# Recognition of a helix and loop on a Rhodococcus oxidase family protein

A phenylalanine marks one end of this binding site on a pyridoxamine 5'-phosphate oxidase family protein from Rhodococcus. It belongs to a short helical stretch, which is followed by a loop that doubles back toward it. Facing both is an 86-residue helical minibinder.

Target sequence: MTMTAQDPAFSLADCIRLLRSVSVGRVVFTENALPALRPVTFAAVAGEVVIPADGVWSERFDGEFLAFEADGIDLSARNGWSVVVMGRATHLSFSDSVARFHDRTTVPWSIPSGTCHLVIDMEQVTGRRVTLMAVDVE

Starting binder sequence: QTEEYRKLKKAIEQMEKNAKHEKSVENLEWFLAILENIVEYSKQQAKISKHPDEYKDLTKMAEKVIKITKKQLKKAKKEEAKNGGN

Predicted structure:
């Protein structure tokens, strides 16, 4: 039984809509037995998080179970949202990428020569509302 | 034939089919960018691959489709200029 902490209201469809409203997130992984994260460009496409990457980095995570997070913050309202995607990651070589993403509506970039991709399946998707503490720094 | 050759050949062939009937300037420009990236990639791979002839063939195939795509792009831009001259 999974409990949503503060806002159980985000449906899968809402989470996907929110993911599509931004283009930057972060991959969460383990490095040297420690948690690490890396900001990345991404697109949410057909049940996947698609991340352009250099081949060394993306090959490293082929077959790994990863987490990905994206968020949107409204500083004036001091609230926002956070969506976490967890799933199996797949490395796509340049040729894999061209074979899969041959229509500009699938990824919003032109796939530069030699660019690889890391693709994370949306096996688990959770979204929550974020409420931000006021900061009284002068 | 390597798996990479088969994948890129199939993609180039599909882009050829799509480009011949494509009327959107934006879509044609996207196809051209991908094809030029395939050419750049294939030329680099021909220098280091155990299968340089495959990459030279991919280069030739992509360059053929680039010519077709550029011709279609000129047509599409001409049509856009006629319709957008208001």
């Amino acid at each position: 039984m999974t409990m949503t902490a503060q806002d159980p209201a985000f449906s899968l469809a809402d989470c996907i809509r929110l993911l599509r409203s931004v283009s930057v997130g972060r991959v969460v992984f383990t490095e040297n037995a420690l948690p690490a994260l890396r900001p990345v460009t991404f697109a949410a496409v057909a049940g996947e998080v698609v991340i352009p990457a250099d081949g060394v980095w993306s090959e490293r995570f082929d077959g790994e179970f990863l987490a990905f997070e994206a968020d949107g913050i409204d500083l004036s309202a001091r609230n926002g949202w956070s969506v976490v995607v967890m799933g199996r990651a797949t490395h796509l070589s340049f040729s894999d990428s061209v074979a899969r993403f041959h229509d500009r509506t699938t990824v919003p970039w032109s796939i530069p020569s030699g660019t690889c991709h890391l693709v994370i399946d949306m096996e688990q998707v959770t979204g929550r509302r974020v409420t931000l503490m006021a900061v009284d720094v002068e | 034939q390597t798996e990479e050759y088969r994948k890129l050949k199939k993609a180039i062939e599909q882009m050829e089919k799509n480009a011949k009937h494509e009327k959107s300037v934006e879509n044609l420009e996207w196809f051209l960018a991908i094809l030029e990236n395939i050419v750049e990639y294939s030329k680099q791979q021909a220098k280091i691959s155990k299968h340089p002839d495959e990459y030279k063939d991919l280069t030739k195939m992509a360059e053929k489709v680039i010519k077709i795509t550029k011709k279609q792009l000129k047509k599409a831009k001409k049509e856009e200029a006629k319709n957008g001259g208001n």

Structures and outcomes here are computed rather than measured, with each change in binding reflecting how a structure prediction model rates that variant's interface. Each trial makes two replacements in the parent, the best design so far, and is compared with it. The target residues discussed run from Phe94 to Thr115, and all lower numbers belong to the binder.

## The second helix and its surroundings

Trial 1 makes N37R and I38K in the binder's second helix. Asn37 hydrogen-bonds to the target backbone at Ser110 and Ile111 and rests against Pro112, while Ile38 contacts Val98. The pair is predicted to weaken binding greatly, and no reliable pose emerges. Two long, positively charged side chains probably fit poorly where a short amide meets backbone and a hydrocarbon meets valine.

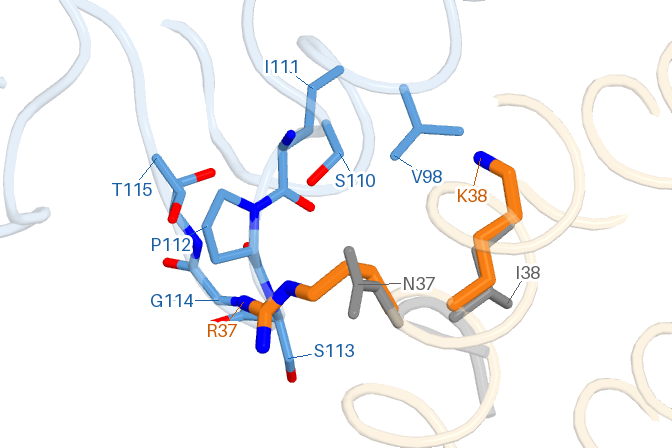
N37R and I38K overlaid on the parent's pose, with old side chains gray, new ones orange, and target Val98 and Ser110 through Thr115 blue. Here and below, any dashes link polar atoms that lie close in one sampled model; only those that persist from model to model count as bonds in the text.

Trial 2 introduces E36K and Q45K, at second-helix positions with no lasting target contact. Predicted binding is essentially unchanged, and the parent stays. Neither lysine engages the target, which may be why even a charge reversal passes unnoticed.

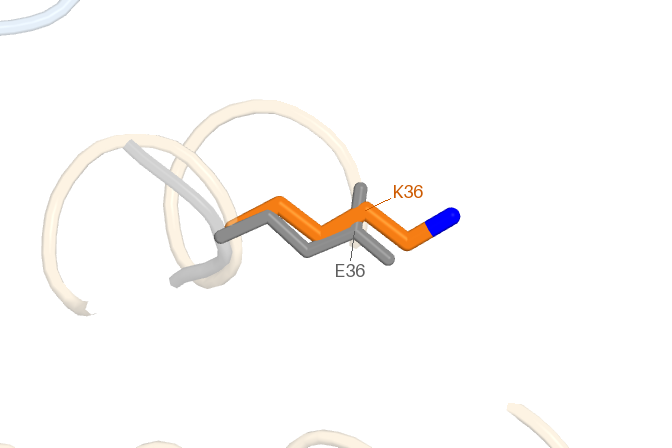
E36K, with no target residue near enough to be drawn.

Trial 3 combines L8A in the first helix with I34L in the second. Leu8 lies against target Ser95 and Val98, and Ile34 against Ser110 and Ile111. These replacements are predicted to weaken binding. Ala8 reaches only Ser95, Leu34 just grazes Phe101 and His102, and the binder shifts, gaining contacts elsewhere but losing Asn37's hold on the loop. The size and branching of these nonpolar side chains may help set how the helices sit.

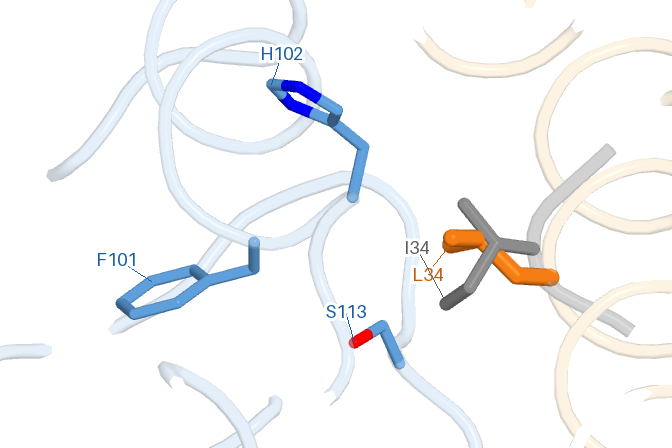
I34L near target Phe101, His102 and Ser113, with the parent overlaid on the new pose.

In trial 4 the replacements are W30S and A33E, both in the second helix. Trp30 spreads over target His102, Asp103 and Arg104, while Ala33 only brushes Ser110. Binding is predicted to weaken. Ser30 retains only Arg104. Glu33 hydrogen-bonds to Ser110, but Asn37 loses its bond there and Ile34 trades the loop for His102. A new polar contact apparently cannot make up for a missing indole ring and disturbed neighbours.

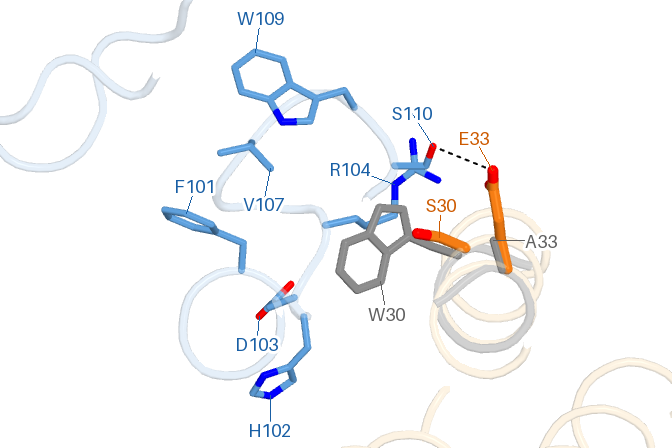
W30S and A33E among target residues including His102, Asp103, Arg104 and Ser110.

Trial 5 pairs A11Q with I34H. In the parent, first-helix Ala11 touches target Val98, and Ile34 meets Ser110 and Ile111. The prediction is much weaker binding, with no dependable placement of the binder. Crowding or the burial of polar groups could be responsible, though there is no pose to confirm either.

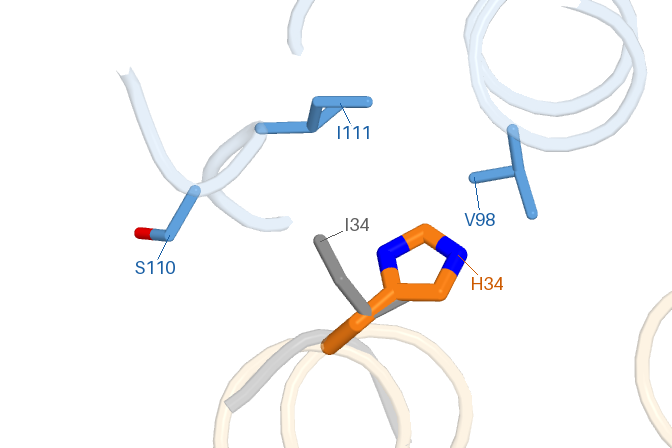
I34H overlaid on the parent's pose beside target Val98, Ser110 and Ile111.

## Around Ser95 and Asp96

Trial 6, still on the starting design, makes E4D and Q44E. Glu4, early in the first helix, rests against target Ser95, while Gln44 in the second has no stable partner on the target. The pair is predicted to strengthen binding, and this variant becomes the parent. Asp4 keeps the Ser95 contact and adds a hydrogen bond, whereas Glu44 stays unengaged. The shorter side chain plausibly positions its carboxylate better, although a longer-range effect of Glu44 cannot be excluded.

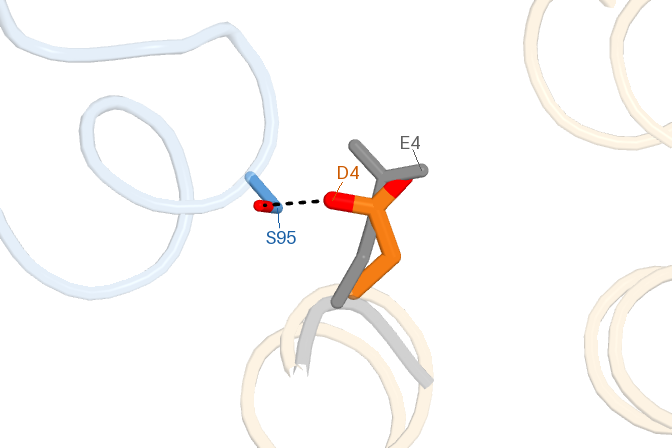
E4D beside target Ser95.

Trial 7 applies D4E and K7Y in the first helix. Asp4 hydrogen-bonds to target Ser95, and Lys7 lies along Ser95 and Asp96, forming a salt bridge with the latter. A large weakening of binding is predicted. Glu4 touches Ser95 without the hydrogen bond, and Tyr7 touches Asp96 but has no charge to pair with it. Losing neighbouring polar links together may loosen this end of the helix.

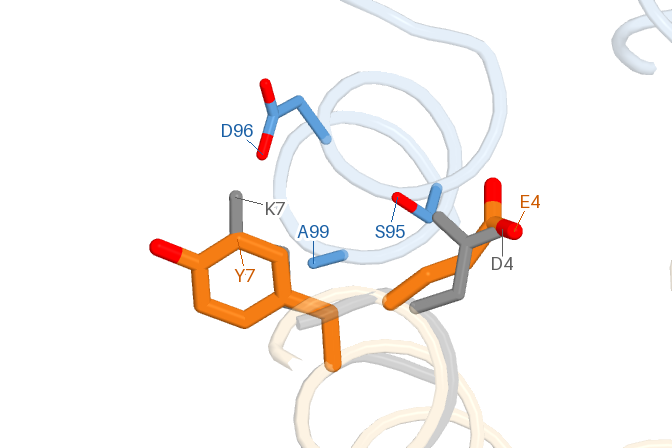
K7Y and D4E with target Ser95, Asp96 and Ala99.

## Where the loop returns to Phe94

Trial 8 joins K7Y to N37H. Lys7 pairs with target Asp96, and in this parent Asn37 bonds to the Ile111 backbone and contacts Pro112 and Ser113. The combination is predicted to weaken binding severely, leaving no trustworthy pose. A rigid imidazole may be awkward so close to the loop, but its effect cannot be separated from removal of the lysine.

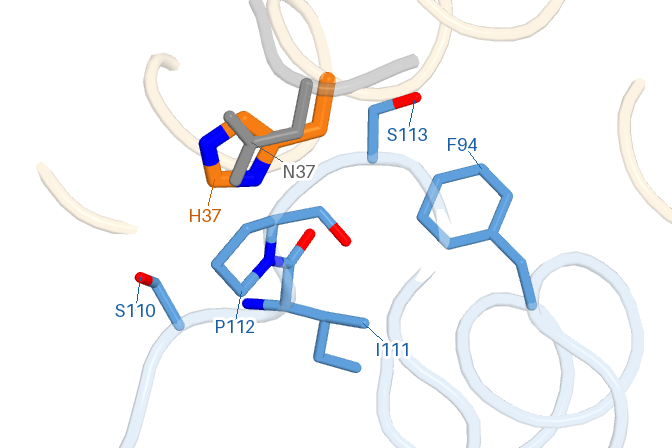
N37H with target Phe94 and Ser110 through Ser113.

Trial 9 makes A11H and Y41F. Ala11 lightly touches target Val98, Ala99 and His102. Second-helix Tyr41 lies against Phe94 and Gly114 and has a backbone hydrogen bond with Ser113. Binding is predicted to weaken sharply. Yet Phe41 preserves those interactions, and His11 contacts Val98 and His102 and bonds to the Val98 backbone. Apart from Lys7 losing its packing against Asp96, the contacts offer little explanation.

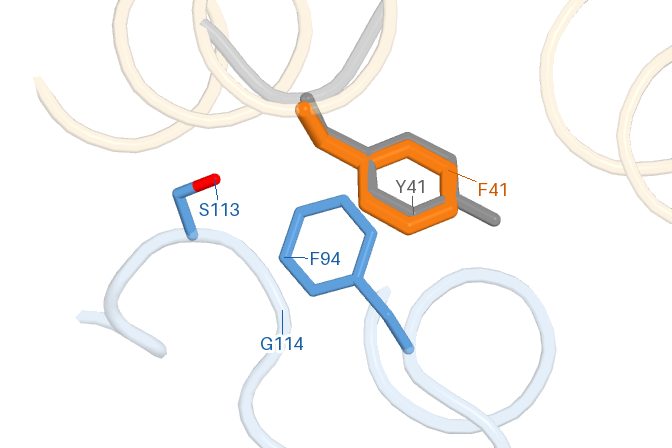
Y41F with target Phe94, Ser113 and Gly114.

Trial 10 brings N37S and E40T to the second helix. Asn37 bonds to the target's Ile111 backbone and touches Pro112 and Ser113, and Glu40 also touches Ser113. Together they are predicted to strengthen binding, and both pass into the new parent. Ser37 keeps the asparagine's contacts, adds a bond to the Ser113 backbone and reaches Phe94, while Thr40 remains against Ser113. A small hydroxyl side chain may let the helix settle closer while still satisfying the loop's backbone, though Thr40 could share the credit.

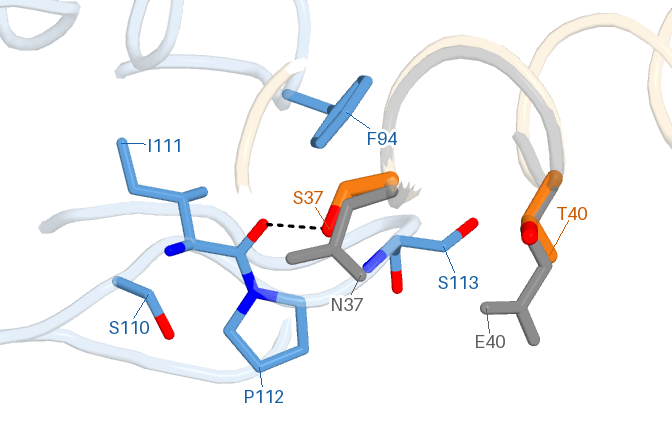
N37S and E40T with target Phe94 and Ser110 through Ser113.

Trial 11 tests W30S with S37N. Trp30 now spans target His102, Asp103, Arg104, Trp109 and Ser110, and Ser37 bonds to the backbone of Ile111 and Ser113. Weaker binding is predicted. Ser30 makes no lasting contact, and Asn37 keeps the Ile111 bond but loses Ser113 and Phe94. The salt bridge from binder Glu26 to Arg104 also disappears, as does Ile38's contact with Phe94. As in trial 4, serine seems too small to cover the tryptophan's patch, although reverting position 37 may contribute.

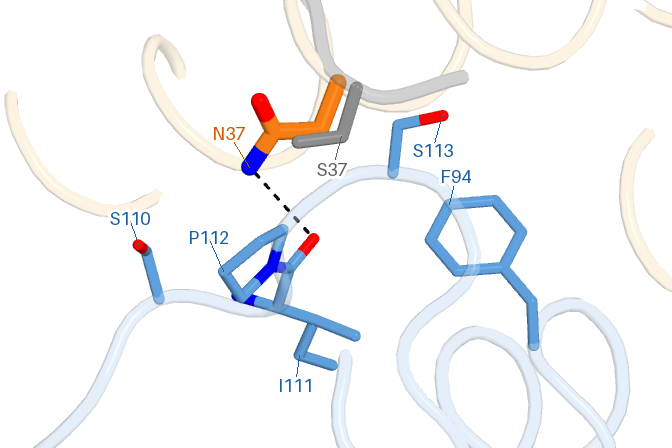
S37N beside target Phe94, Ile111, Pro112 and Ser113.

In trial 12, D4A and S37M replace the aspartate bonded to target Ser95 and the serine bonded to Ile111 and Ser113. The pair is predicted to weaken binding greatly. Ala4 scarcely reaches Ser95, and Met37 lies against Phe94, Pro112 and Thr115 without hydrogen bonds. Ala11 and Trp30 gain some contacts, but these apparently do not compensate for the polar links lost on both helices.

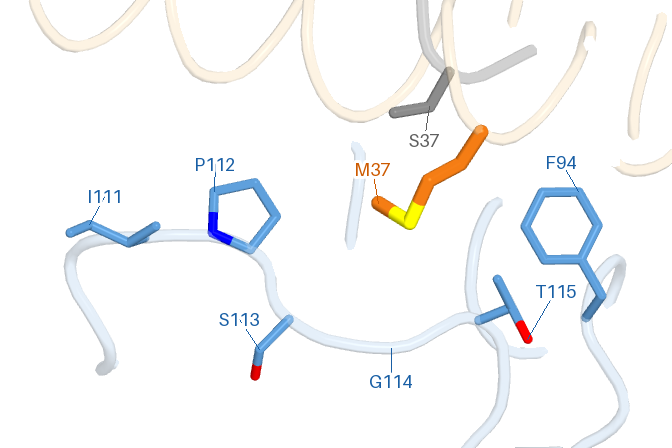
S37M with target Phe94 and Ile111 through Thr115.

## His102, Arg104 and their neighbours

Trial 13 makes Q14E in the first helix and T69V in the third. Gln14 grazes target His102, and Thr69 has no persistent target contact. Predicted binding stays about level, so neither replacement is kept. Glu14 gains a hydrogen bond to His102, and Val69 remains uninvolved. The bond may only repay the cost of drawing a carboxylate away from water.

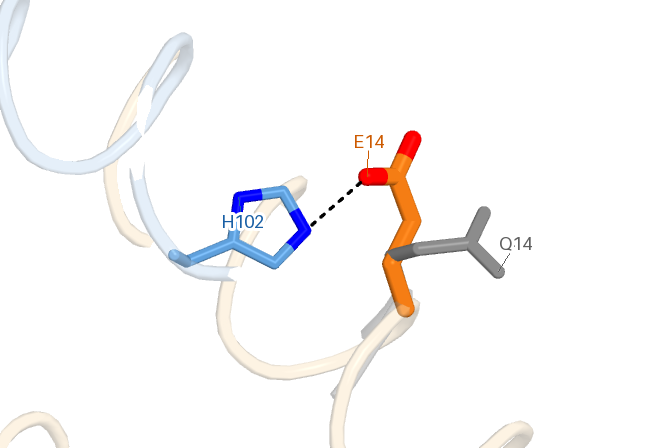
Q14E beside target His102.

Trial 14 combines K7Y and W30H, replacing the lysine paired with target Asp96 and the tryptophan that extends from His102 to Ser110. Little change in binding is predicted, and the parent is retained. Tyr7 lies across Ser95, Asp96 and Ala99, while His30 bonds to the His102 backbone and touches Arg104. These contacts may offset the losses, which include Ser37's bond to Ser113. Tyr7 is thus tolerable in some settings, so trials 7 and 8 cannot simply be blamed on it.

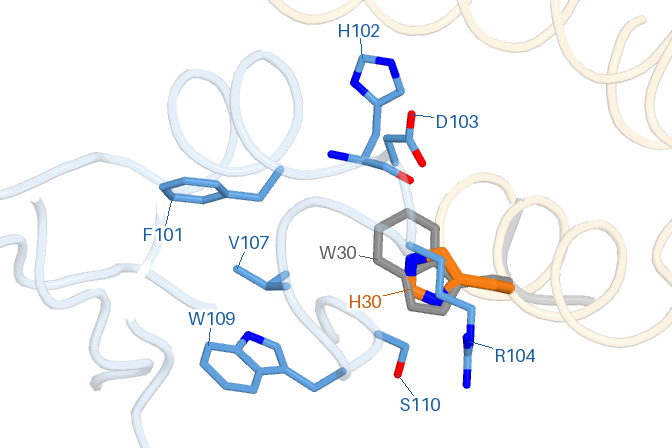
W30H among target residues including His102, Arg104 and Trp109.

Trial 15 introduces L8H and W30Y. Leu8 sits against target Ser95 and Val98, and Trp30 covers His102 and the adjoining loop. Binding is predicted to weaken greatly, and the binder has no well-defined pose. Since a smaller ring was tolerated at position 30 in trial 14, suspicion falls on polar His8 beside Val98, although tyrosine may bring problems of its own.

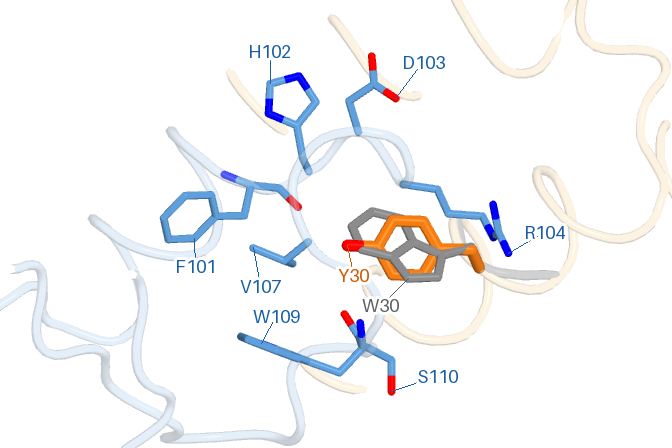
W30Y overlaid on the parent's pose near target His102, Arg104, Trp109 and Ser110.

Trial 16 makes Q14S and A33S, where Gln14 brushes target His102 and Ala33 brushes Ser110. The replacements are predicted to strengthen binding, giving a new parent. Ser14 hydrogen-bonds to His102, while Ser33 remains marginal. Ala11 now rests on His102, and Trp30 gains Ile111 and a bond to the Phe101 backbone. In exchange, Trp30 leaves Asp103, Glu26 loses its salt bridge and Ser37 loses its Ser113 bond. Glu14 also bonded to His102, without benefit, so the gain may come from this wider resettling.

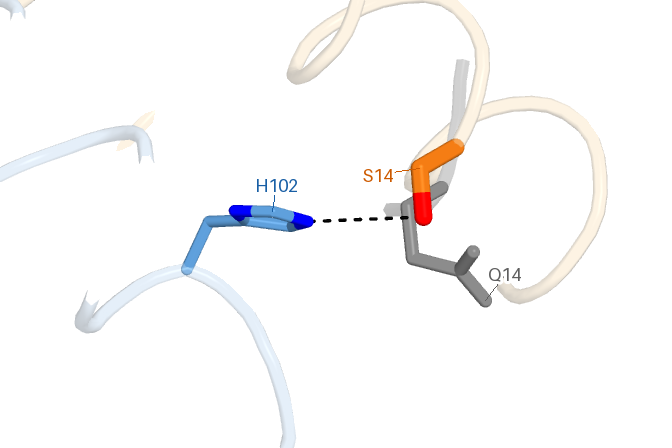
Q14S beside target His102.

Trial 17 pairs M15H in the first helix with N27E in the second. Met15 leans on target His102, and Asn27 on Arg104. This variant is predicted to bind more weakly. His15 hardly reaches His102, and Glu27 touches Arg104 without forming a salt bridge. Among other shifts, Asp4 and Lys7 lose some packing and Ala11 moves from His102 to Val98. Flexible methionine may seat the first helix better than a rigid ring does.

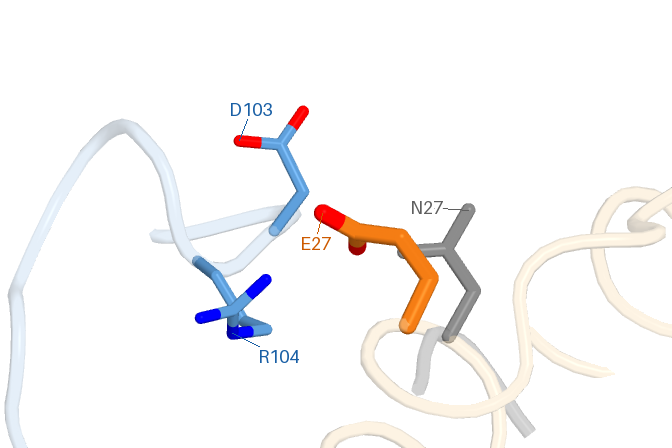
N27E with target Asp103 and Arg104.

## The first helix against Ser95 and Val98

Trial 18 makes D4A and L8Q. Asp4 hydrogen-bonds to target Ser95, and Leu8 contacts Ser95 and Val98. The predicted weakening of binding is large. Ala4 only skims Ser95, while Gln8 keeps the leucine's partners. Lys7 loses its packing and Trp30 its Phe101 bond, although Glu26 regains its salt bridge. The missing Ser95 bond and an amide set against nonpolar Val98 are both plausible causes.

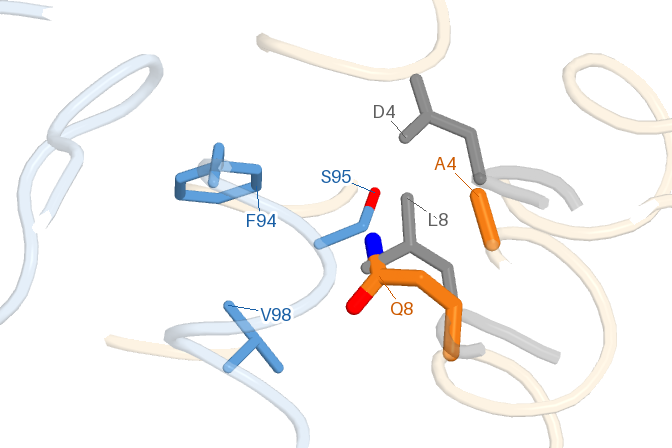
L8Q and D4A with target Phe94, Ser95 and Val98.

## The whole interface

The best design is that of trial 16, carrying E4D, Q14S, A33S, N37S, E40T and Q44E. It is predicted to bind much more strongly than the starting design, and its interface is modelled with confidence.

Final binder sequence: QTEDYRKLKKAIESMEKNAKHEKSVENLEWFLSILESIVTYSKEQAKISKHPDEYKDLTKMAEKVIKITKKQLKKAKKEEAKNGGN

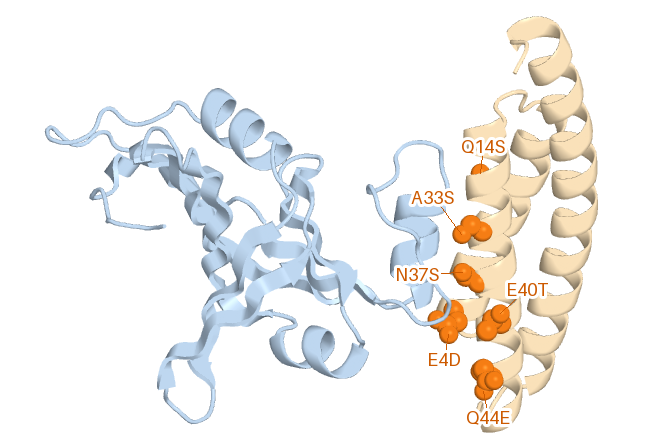
The final complex, with the target pale blue, the binder pale orange and side chains that differ from the start as orange spheres.

Because replacements come in pairs, the preferences of single positions remain inferences. On the binder's first helix, the predictions favor a short hydrogen-bond acceptor, Asp4, at target Ser95, and nonpolar Leu8 against Val98. Small Ala11, hydrogen-bonding Ser14 and flexible Met15 gather around His102. Lys7 pairs with Asp96, though it appears replaceable in at least one setting, and Glu22 in the binder's loop pairs with Arg104.

On the second helix, the predictions favor a ring at position 30, where tryptophan bonds to the Phe101 backbone and covers Thr106, Trp109 and Ile111. Ile34 and Ile38 supply nonpolar surface around Val98, and Tyr41 meets Phe94 and Gly114. Position 37 is best small and polar, able to bond to the loop backbone, with Thr40 nearby against Ser113.

The changes to avoid, by these predictions, are bulky side chains at 37, serine at 30, loss of Asp4, and polar or charged replacements at 8, 11, 34 and 38. The favored binder keeps its nonpolar centre intact and borders it with short hydrogen-bonding side chains.